Biochemist: The target is a bacterial Pleckstrin homology domain-containing protein. What is the site like?

Structural biologist: It combines an acidic loop, neighboring strand residues and helices bearing hydrophobic side chains.

Biochemist: The target sequence is: MGLLDSLLGNASEVNLEELADELGPILADNEELHLAYKLIRDMFVFTNKRLILIDKQGLTGKKVSYHSIPYKAITHFEVETAGRFDMDSELKLWISGQDKPLVKELKKGTDVVGIQKTIANFML

The starting antibody Fv is: VH: EVQLVESGGGLVQPGGSLRLSCAASGFTFVFYYMHWVRQAPGKGLEWVASIIPIIDSTSYADSVKGRFTISADTSKNTAYLQMNSLRAEDTAVYYCARAVAKWKKDKGFVYVIDYWGQGTLVTVSS VL: DIQMTQSPSSLSASVGDRVTITCRASQSIGNRLAWYQQKPGKAPKLLIYSASTLQSGVPSRFSGSRSGTDFTLTISSLQPEDFATYYCQQGSYSTMRMTFGQGTKVEIK

Predicted complex (target, then binder):
């Protein structure tokens, strides 16, 4: 067992080697891929330099957004859940220079604790 | 500066147990893949076990599976190797190692050990 | 598992010699191969990764190349500090498994 399957939910389905082939052209030389989380429409990719948000856009989903966020640009974040046993959660990320937070839904089965730890460890 | 410091080696009888520790500093421990690699006297390098500390995902070499357990305490930035049912052939220097998946232009990703500890000796002898 | 067959197991050479060490993978691994140097009583040290990329601080007399599943480490002009044992290594970050070659001991003639 190489990757977290049961604790990350949708994120545990990402094959890092396949992701590396897709991301390679946009990574800096010597950039290190550490973790990736796949959500319903998008993906959080954590490198040693930045968080990359990959999001399918448009009515057909044919446009793909690659949003690179330096960790220092994340000013704070929030995870909201509807209780101790809530299967769904919402992540908000506040980015310096933007008025509204980025909002991402974390589906049932997602390792909400792990995602919070991951963001905090890269941000701080 | 990345540092890995192993401890816990020593002399133990066959069938006995030891717990090795690897104290890490100089990097964000929880995000790196940690490995134990051993080297029997006069022999080559043998991979033993791996862990991704943040998600507690592990992998083991067939020669140690069921007898050894790798673990990590992210609050202490420390990886451990619990070795049970030790045999004479487990005698080796045990290295703690950090690995990275590094992107290299025109080469793709490569998974390599970029830092090693100095090792701790385990001797299994009657 | 992918087997790494390294040759020769040992060689004797003089300062100034060109030294070549070969590693063969049992199946295609692309450029996912690293070379390590180990001196007696010391931990291994990364020399080359991605088959041909020198790690920071490694002298330019070291080079690596690939032809299919055959990988070569070359020392263009052997220096006294190069007498050591060399290992090739492959690994998969999706499975976290890795395999080393058996090692090549480079000895002073």
């Amino acid at each position: 067992m190489g990757l977290l399957d049961s604790l990350l939910g949708n994120a545990s389905e990402v094959n890092l080697e396949e992701l590396a082939d897709e991301l390679g052209p946009i990574l800096a030389d010597n950039e290190e891929l550490h973790l990736a989380y796949k959500l319903i429409r998008d993906m959080f990719v954590f490198t040693n330099k930045r968080l990359i948000l990959i999001d399918k856009q448009g009515l057909t989903g044919k446009k793909v957004s690659y949003h690179s966020i330096p960790y220092k640009a994340i000013t704070h974040f929030e995870v909201e859940t509807a209780g101790r046993f809530d299967m769904d959660s919402e992540l908000k990320l506040w980015i310096s220079g933007q008025d509204k937070p980025l909002v991402k839904e974390l589906k049932k089965g997602t390792d909400v604790v792990g995602i919070q730890k991951t963001i905090a460890n890269f941000m701080l | 500066e990345v540092q890995l410091v192993e401890s816990g080696g020593g002399l133990v009888q066959p069938g006995g147990s030891l717990r090795l520790s690897c104290a890490a500093s100089g990097f964000t421990f929880v995000f790196y893949y940690m490995h134990w690699v051993r080297q029997a006297p006069g022999k080559g390098l043998e991979w033993v076990a791996s862990i991704i500390p943040i998600i507690d995902s592990t992998s083991y070499a067939d020669s140690v599976k069921g007898r050894f357990t790798i673990s990590a305490d992210t609050s202490k930035n420390t990886a451990y190797l619990q070795m049970n049912s030790l045999r004479a052939e487990d005698t080796a220097v045990y290295y703690c190692a950090r690995a990275v998946a590094k992107w290299k232009k025109d080469k793709g990703f490569v998974y390599v050990i970029d830092y090693w500890g100095q090792g701790t000796l385990v001797t299994v002898s009657s | 598992d992918i087997q790494m067959t390294q040759s020769p197991s040992s060689l004797s050479a003089s300062v100034g010699d060109r030294v070549t060490i070969t590693c063969r993978a049992s199946q295609s691994i692309g450029n996912r191969l690293a070379w390590y140097q180990q001196k007696p009583g010391k931990a291994p040290k990364l020399l080359i990764y991605s088959a041909s990329t020198l790690q920071s601080g490694v002298p330019s007399r070291f080079s690596g190349s690939r032809s299919g599943t055959d990988f070569t480490l070359t020392i263009s002009s052997l220096q006294p500090e190069d007498f050591a044992t060399y290992y090739c290594q492959q690994g998969s970050y999706s499975t976290m498994r890795m395999t080393f070659g058996q090692g090549t001991k480079v000895e002073i003639k």

Structural biologist: All structures and binding outcomes here are computer predictions, not measurements. Numbering is sequential along each chain. Binder residues carry VH or VL, and unprefixed residues are the target's.

Biochemist: What do VH V30A and K102R do with VL S92H and Y93F?

Structural biologist: This mutant is a far better predicted binder and becomes the incumbent, the base for further substitutions. VH R102 forms a salt bridge with E32, which lysine only grazed. VL F93 keeps L16 and E17 and adds hydrophobic A20 and L33. VH A30 withdraws from N121, and VL H92 loses serine's hydrogen bond to E17. The gains plausibly outweigh the losses, but no substitution is isolated.

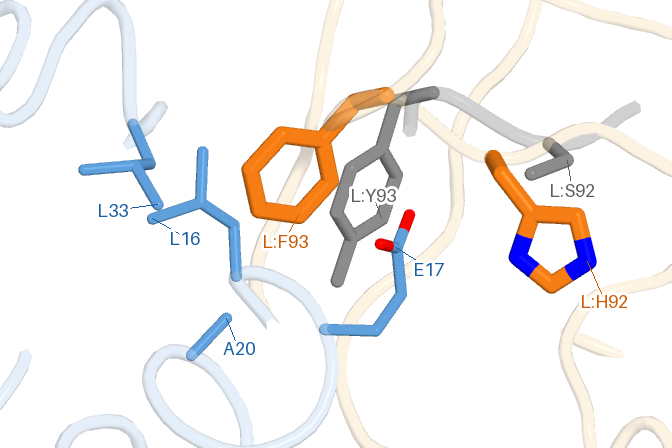
VL Y93F and S92H near L16, E17, A20 and L33, with old side chains gray, new ones orange and target residues blue. Only one of the repeated predictions is pictured each time, with dashes for its possible hydrogen bonds; the text goes by what most predictions agree on, which may be fewer bonds.

Biochemist: And VH A30I, R102P and F109P with VL F93S?

Structural biologist: They are predicted to destabilize the complex greatly, leaving no reliable pose. The salt-bridging arginine and two rings against A20 and L33 disappear, and prolines may distort CDR-H3.

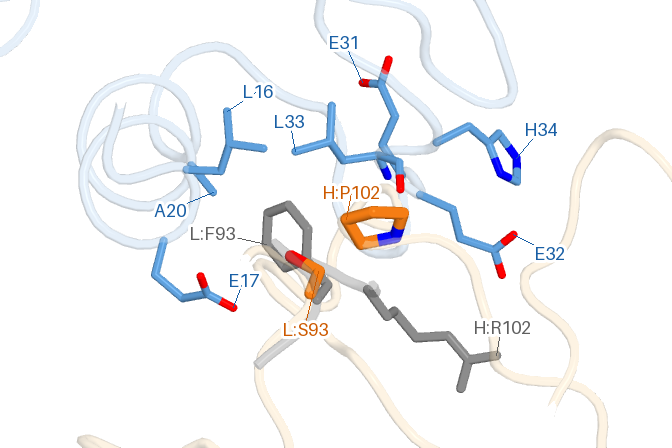
VH R102P and VL F93S on the incumbent's pose, near L16, E32 and L33.

Biochemist: What about VH V100F, R102K and F109W with VL S94N?

Structural biologist: That is a far poorer predicted binder, with no dependable placement. Larger rings may crowd E32 and the A20, L27 and L33 patch, while asparagine may disturb the hydrogen bonding of VL S94 to E17.

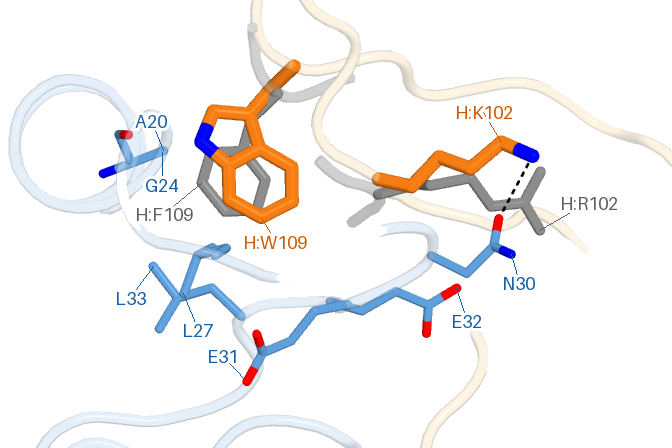
VH F109W and R102K near A20, L27, E32 and L33.

Biochemist: VH I54L with R102Q?

Structural biologist: The pair is computed to be highly unfavorable. Leucine reshapes a side chain resting on K117, and glutamine lacks the charge to pair with E32, but without a trustworthy pose the cause stays open.

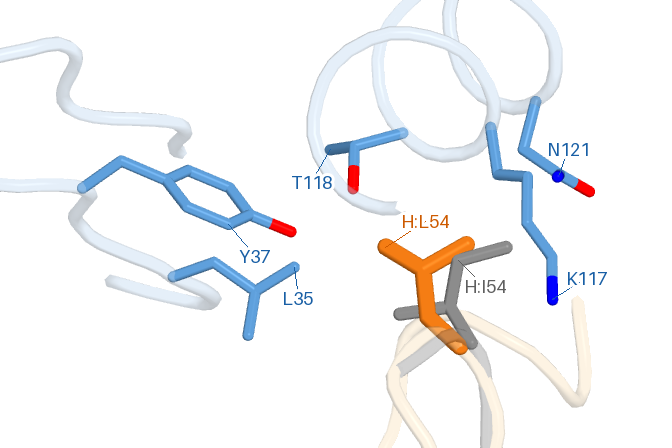
VH I54L on the incumbent's pose, near L35, K117 and T118.

Biochemist: How about VH F31Y, I55T and G108L with VL Y49I?

Structural biologist: They are predicted to destabilize the complex severely, and the geometry is uncertain. VH F31 sits against H34, N121 and F122, where a hydroxyl may fit awkwardly. The other positions make little contact, though replacing glycine could restrict CDR-H3.

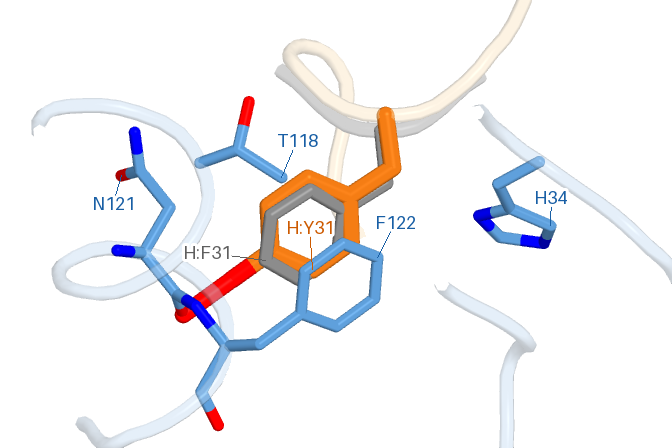
VH F31Y near H34, N121 and F122.

Biochemist: And VH Y33F with R102G?

Structural biologist: This is a much poorer predicted binder, lacking a credible pose. It removes a hydroxyl near H34 and the bridge to E32, and glycine may loosen the loop.

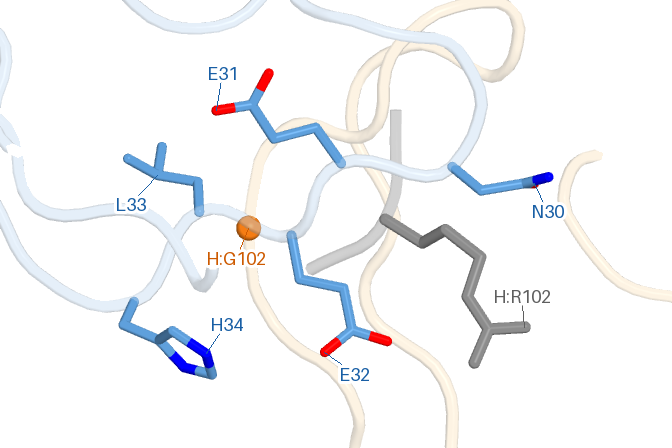
VH R102G on the incumbent's pose, near N30 and E32.

Biochemist: VH F31Y with F109G?

Structural biologist: The combination is computed to be strongly unfavorable and cannot be placed reliably. Glycine removes the ring covering A20, L27 and L33, a plausible cost, though the tyrosine may contribute.

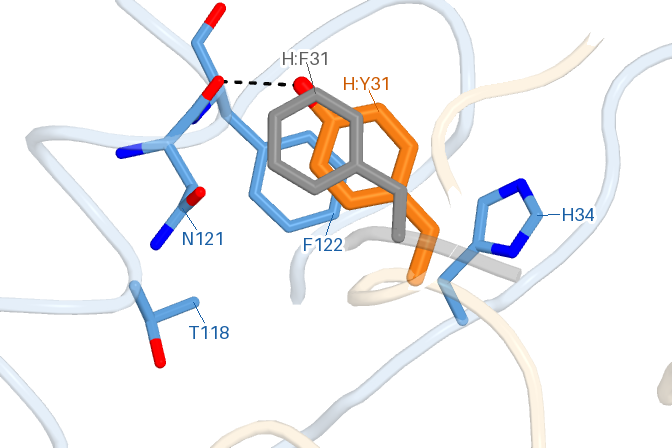
VH F31Y beside H34, T118, N121 and F122.

Biochemist: What of VH F31W, I55Y and A101V with VL Y49Q?

Structural biologist: Predicted binding is about unchanged, so the incumbent stays. Where isoleucine only brushed the target, VH Y55 hydrogen-bonds to the backbone of L7, L8 and G9. VH W31 keeps F122 but loses H34 and N121, perhaps cancelling that gain. VH V101 retains the backbone pairing with L33.

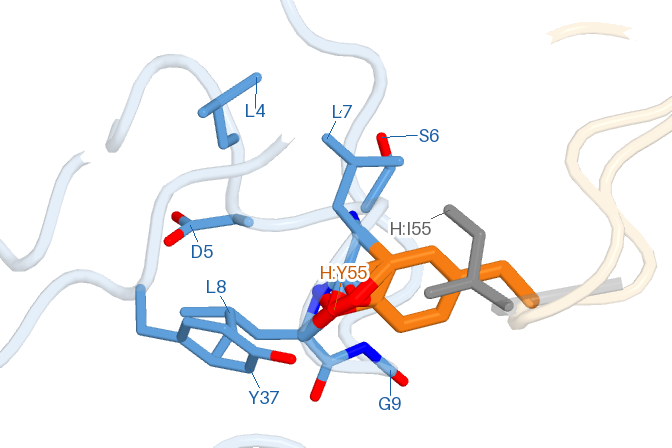
VH I55Y near S6, L7, L8 and G9, with the incumbent laid onto the mutant's pose.

Biochemist: And VH F31I alone?

Structural biologist: It is a better predicted binder and the new incumbent. Isoleucine stops packing against H34 but keeps the backbone hydrogen bond to it, along with the N121 and F122 contacts. VH T28 now reaches N121 and VH I54 reaches T118, suggesting that a smaller side chain lets its neighbors settle against the helix.

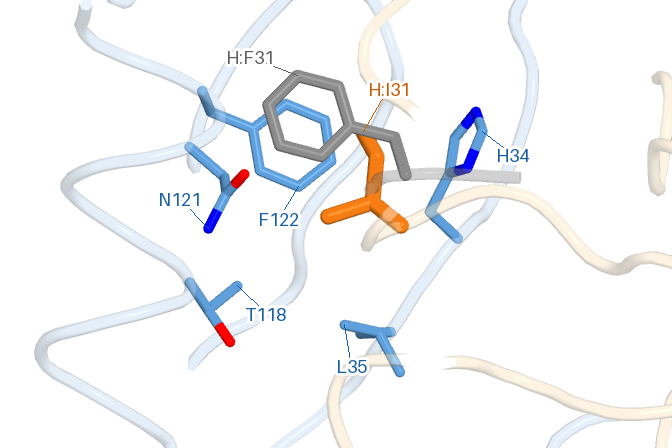
VH F31I near H34, T118, N121 and F122.

Biochemist: VH Y33P with R102V?

Structural biologist: The pair is computed to be roughly neutral and is not kept. The hydrogen bond from VH Y33 to the H34 backbone and the E32 salt bridge both go, while VH V102 still touches N30. A like-charge approach between VH D114 and E32 also disappears, possibly compensating. The bridge thus appears dispensable here.

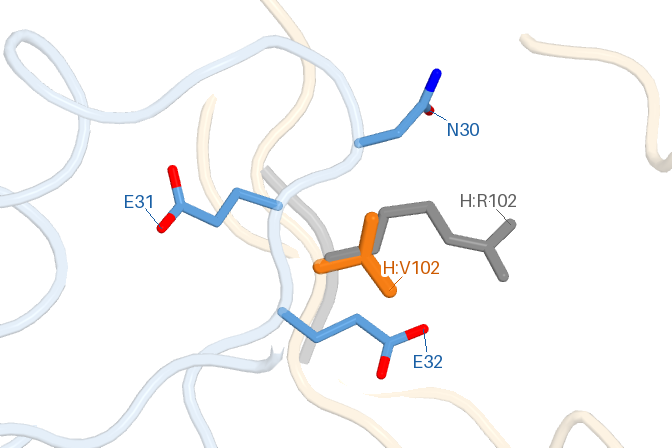
VH R102V near N30, E31 and E32.

Biochemist: What about VH I31Y, Y33V and R102Y with VL S94H?

Structural biologist: This mutant is a poorer predicted binder. VH Y31 packs more widely and hydrogen-bonds to N121, yet VH T28 and I54 lose N121 and T118. The E32 salt bridge goes too, as do the hydrogen bonds from VH Y33 to H34 and VL S94 to E17.

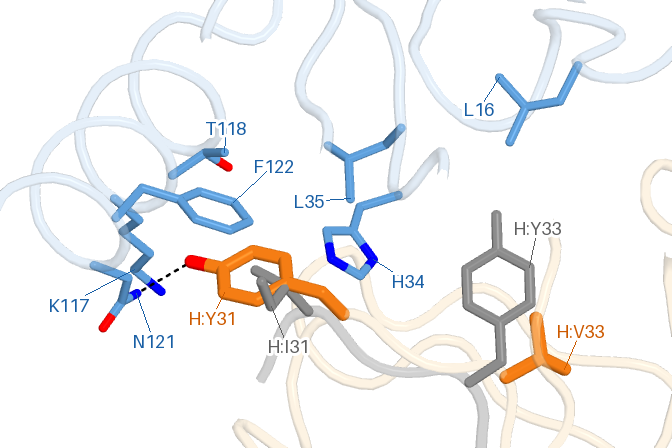
VH I31Y and Y33V near H34, T118, N121 and F122.

Biochemist: And VH T28K, Y33S, W103F and K104R?

Structural biologist: Predicted stability hardly moves, and the incumbent stands. VH F103 and S33 lose hydrogen bonds to the G24 and H34 backbones, perhaps offset by VH K28 bonding to those of N121 and L124. VH R104 preserves the salt bridge with D29.

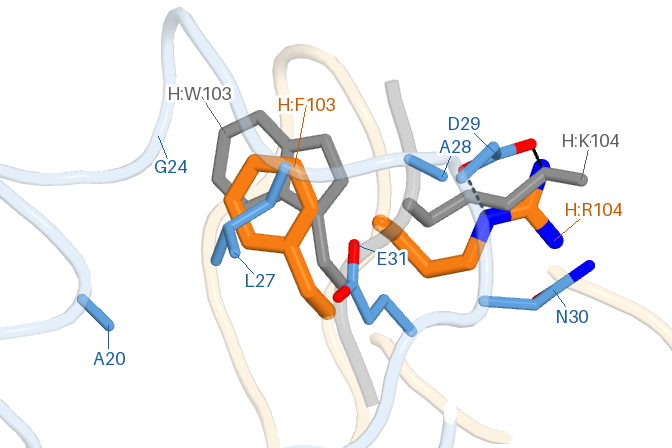
VH W103F and K104R near G24, L27 and D29.

Biochemist: VH W103Y by itself?

Structural biologist: It is a comparable predicted binder and is not adopted. Tyrosine, also an aromatic hydrogen-bond donor, keeps the bond to G24, the packing against L27 and the backbone pairing with N30 and E31.

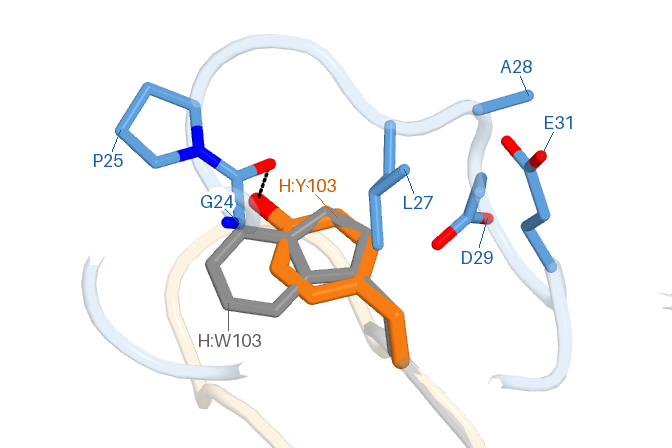
VH W103Y near G24, P25, L27 and A28.

Biochemist: How does VL F93G fare?

Structural biologist: It is computed to be about neutral, so phenylalanine stays. Its packing against L16 and L33 vanishes, but the backbone hydrogen bond to E17 survives, and VH Y33 picks up L16, which may compensate.

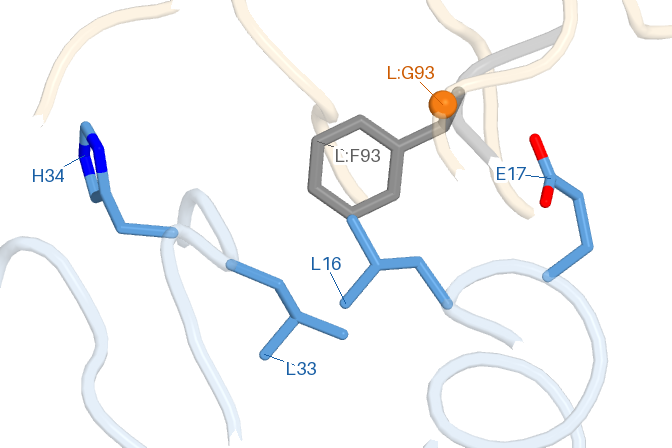
VL F93G near L16, E17 and L33.

Biochemist: VH V100A with W103E?

Structural biologist: They are predicted to destabilize the complex greatly, and no convincing pose emerges. Glutamate replaces the ring on G24 and L27 and may be repelled by D29 and E31, while alanine offers E32 less packing surface.

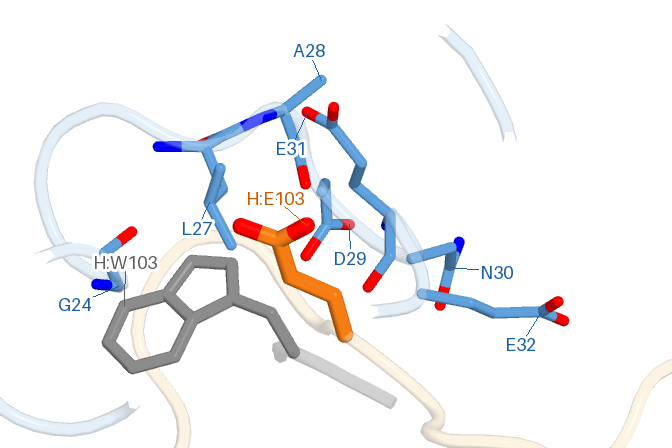
VH W103E on the incumbent's pose, near G24, L27, D29 and E31.

Biochemist: And VH I54V with V112F?

Structural biologist: This pair is predicted to stabilize the complex and is carried forward. VH V54 keeps K117 but releases T118, and VH position 112 has no steady target contact before or after. VH R102 gains packing against E32, while VL Y49 loses its hydrogen bond to N30. These contacts do not readily explain the gain.

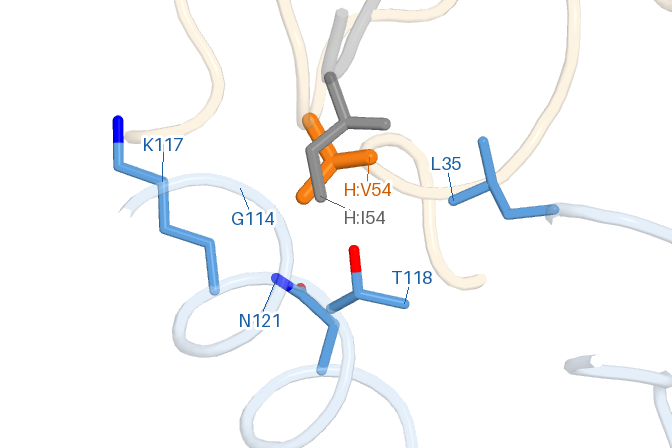
VH I54V near K117 and T118.

Biochemist: What about VL F93W?

Structural biologist: It is computed to be unfavorable. Tryptophan additionally reaches L8 and L19, but VL positions 93 and 94 lose their backbone hydrogen bonds to E17, and VH W103 loses its bond to G24. Since glycine is tolerated, backbone placement at E17 probably matters more than added packing.

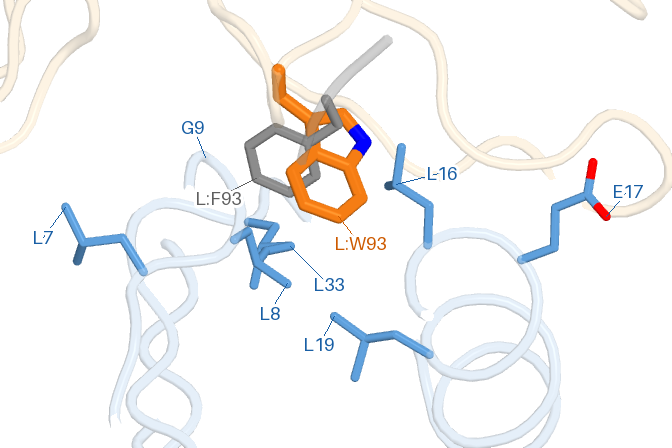
VL F93W near L8, L16, E17 and L19.

Biochemist: Which design comes out best?

Structural biologist: The one with VH V30A, F31I, I54V, K102R and V112F plus VL S92H and Y93F, a far better predicted binder than the start. Its sequence is: VH: EVQLVESGGGLVQPGGSLRLSCAASGFTFAIYYMHWVRQAPGKGLEWVASIIPVIDSTSYADSVKGRFTISADTSKNTAYLQMNSLRAEDTAVYYCARAVARWKKDKGFVYFIDYWGQGTLVTVSS VL: DIQMTQSPSSLSASVGDRVTITCRASQSIGNRLAWYQQKPGKAPKLLIYSASTLQSGVPSRFSGSRSGTDFTLTISSLQPEDFATYYCQQGHFSTMRMTFGQGTKVEIK

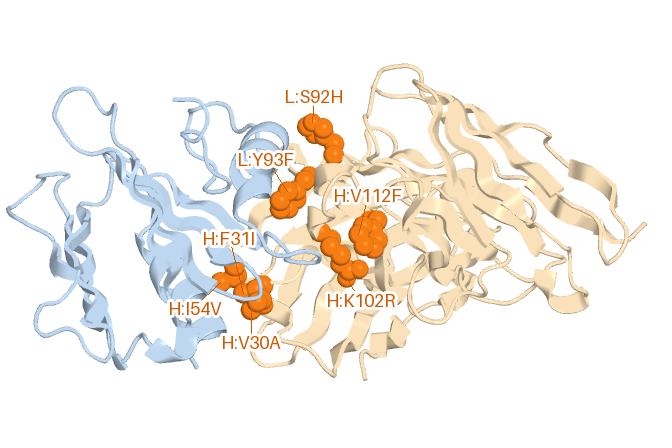
The final complex, with the target pale blue, the binder pale orange and substituted side chains as orange spheres.

Biochemist: So what does this target want from a binder?

Structural biologist: The predictions favor a CDR-H3 whose backbone pairs with N30, E31 and L33, with an aromatic at VH 103 over G24 and L27, and VH F109 on the adjacent hydrophobic patch. Positive side chains at VH 104 and 102 complement D29 and E32, although the latter bridge is not always needed. Isoleucine suits VH 31 better than phenylalanine, and VL 93 and 94 are best placed with their backbones bonded to E17.

They disfavor tryptophan at VL 93. Less certainly, because those substitutions come in combinations, they also disfavor tyrosine at VH 31, glycine or proline at VH 102, an acid at VH 103 and replacement of VH F109.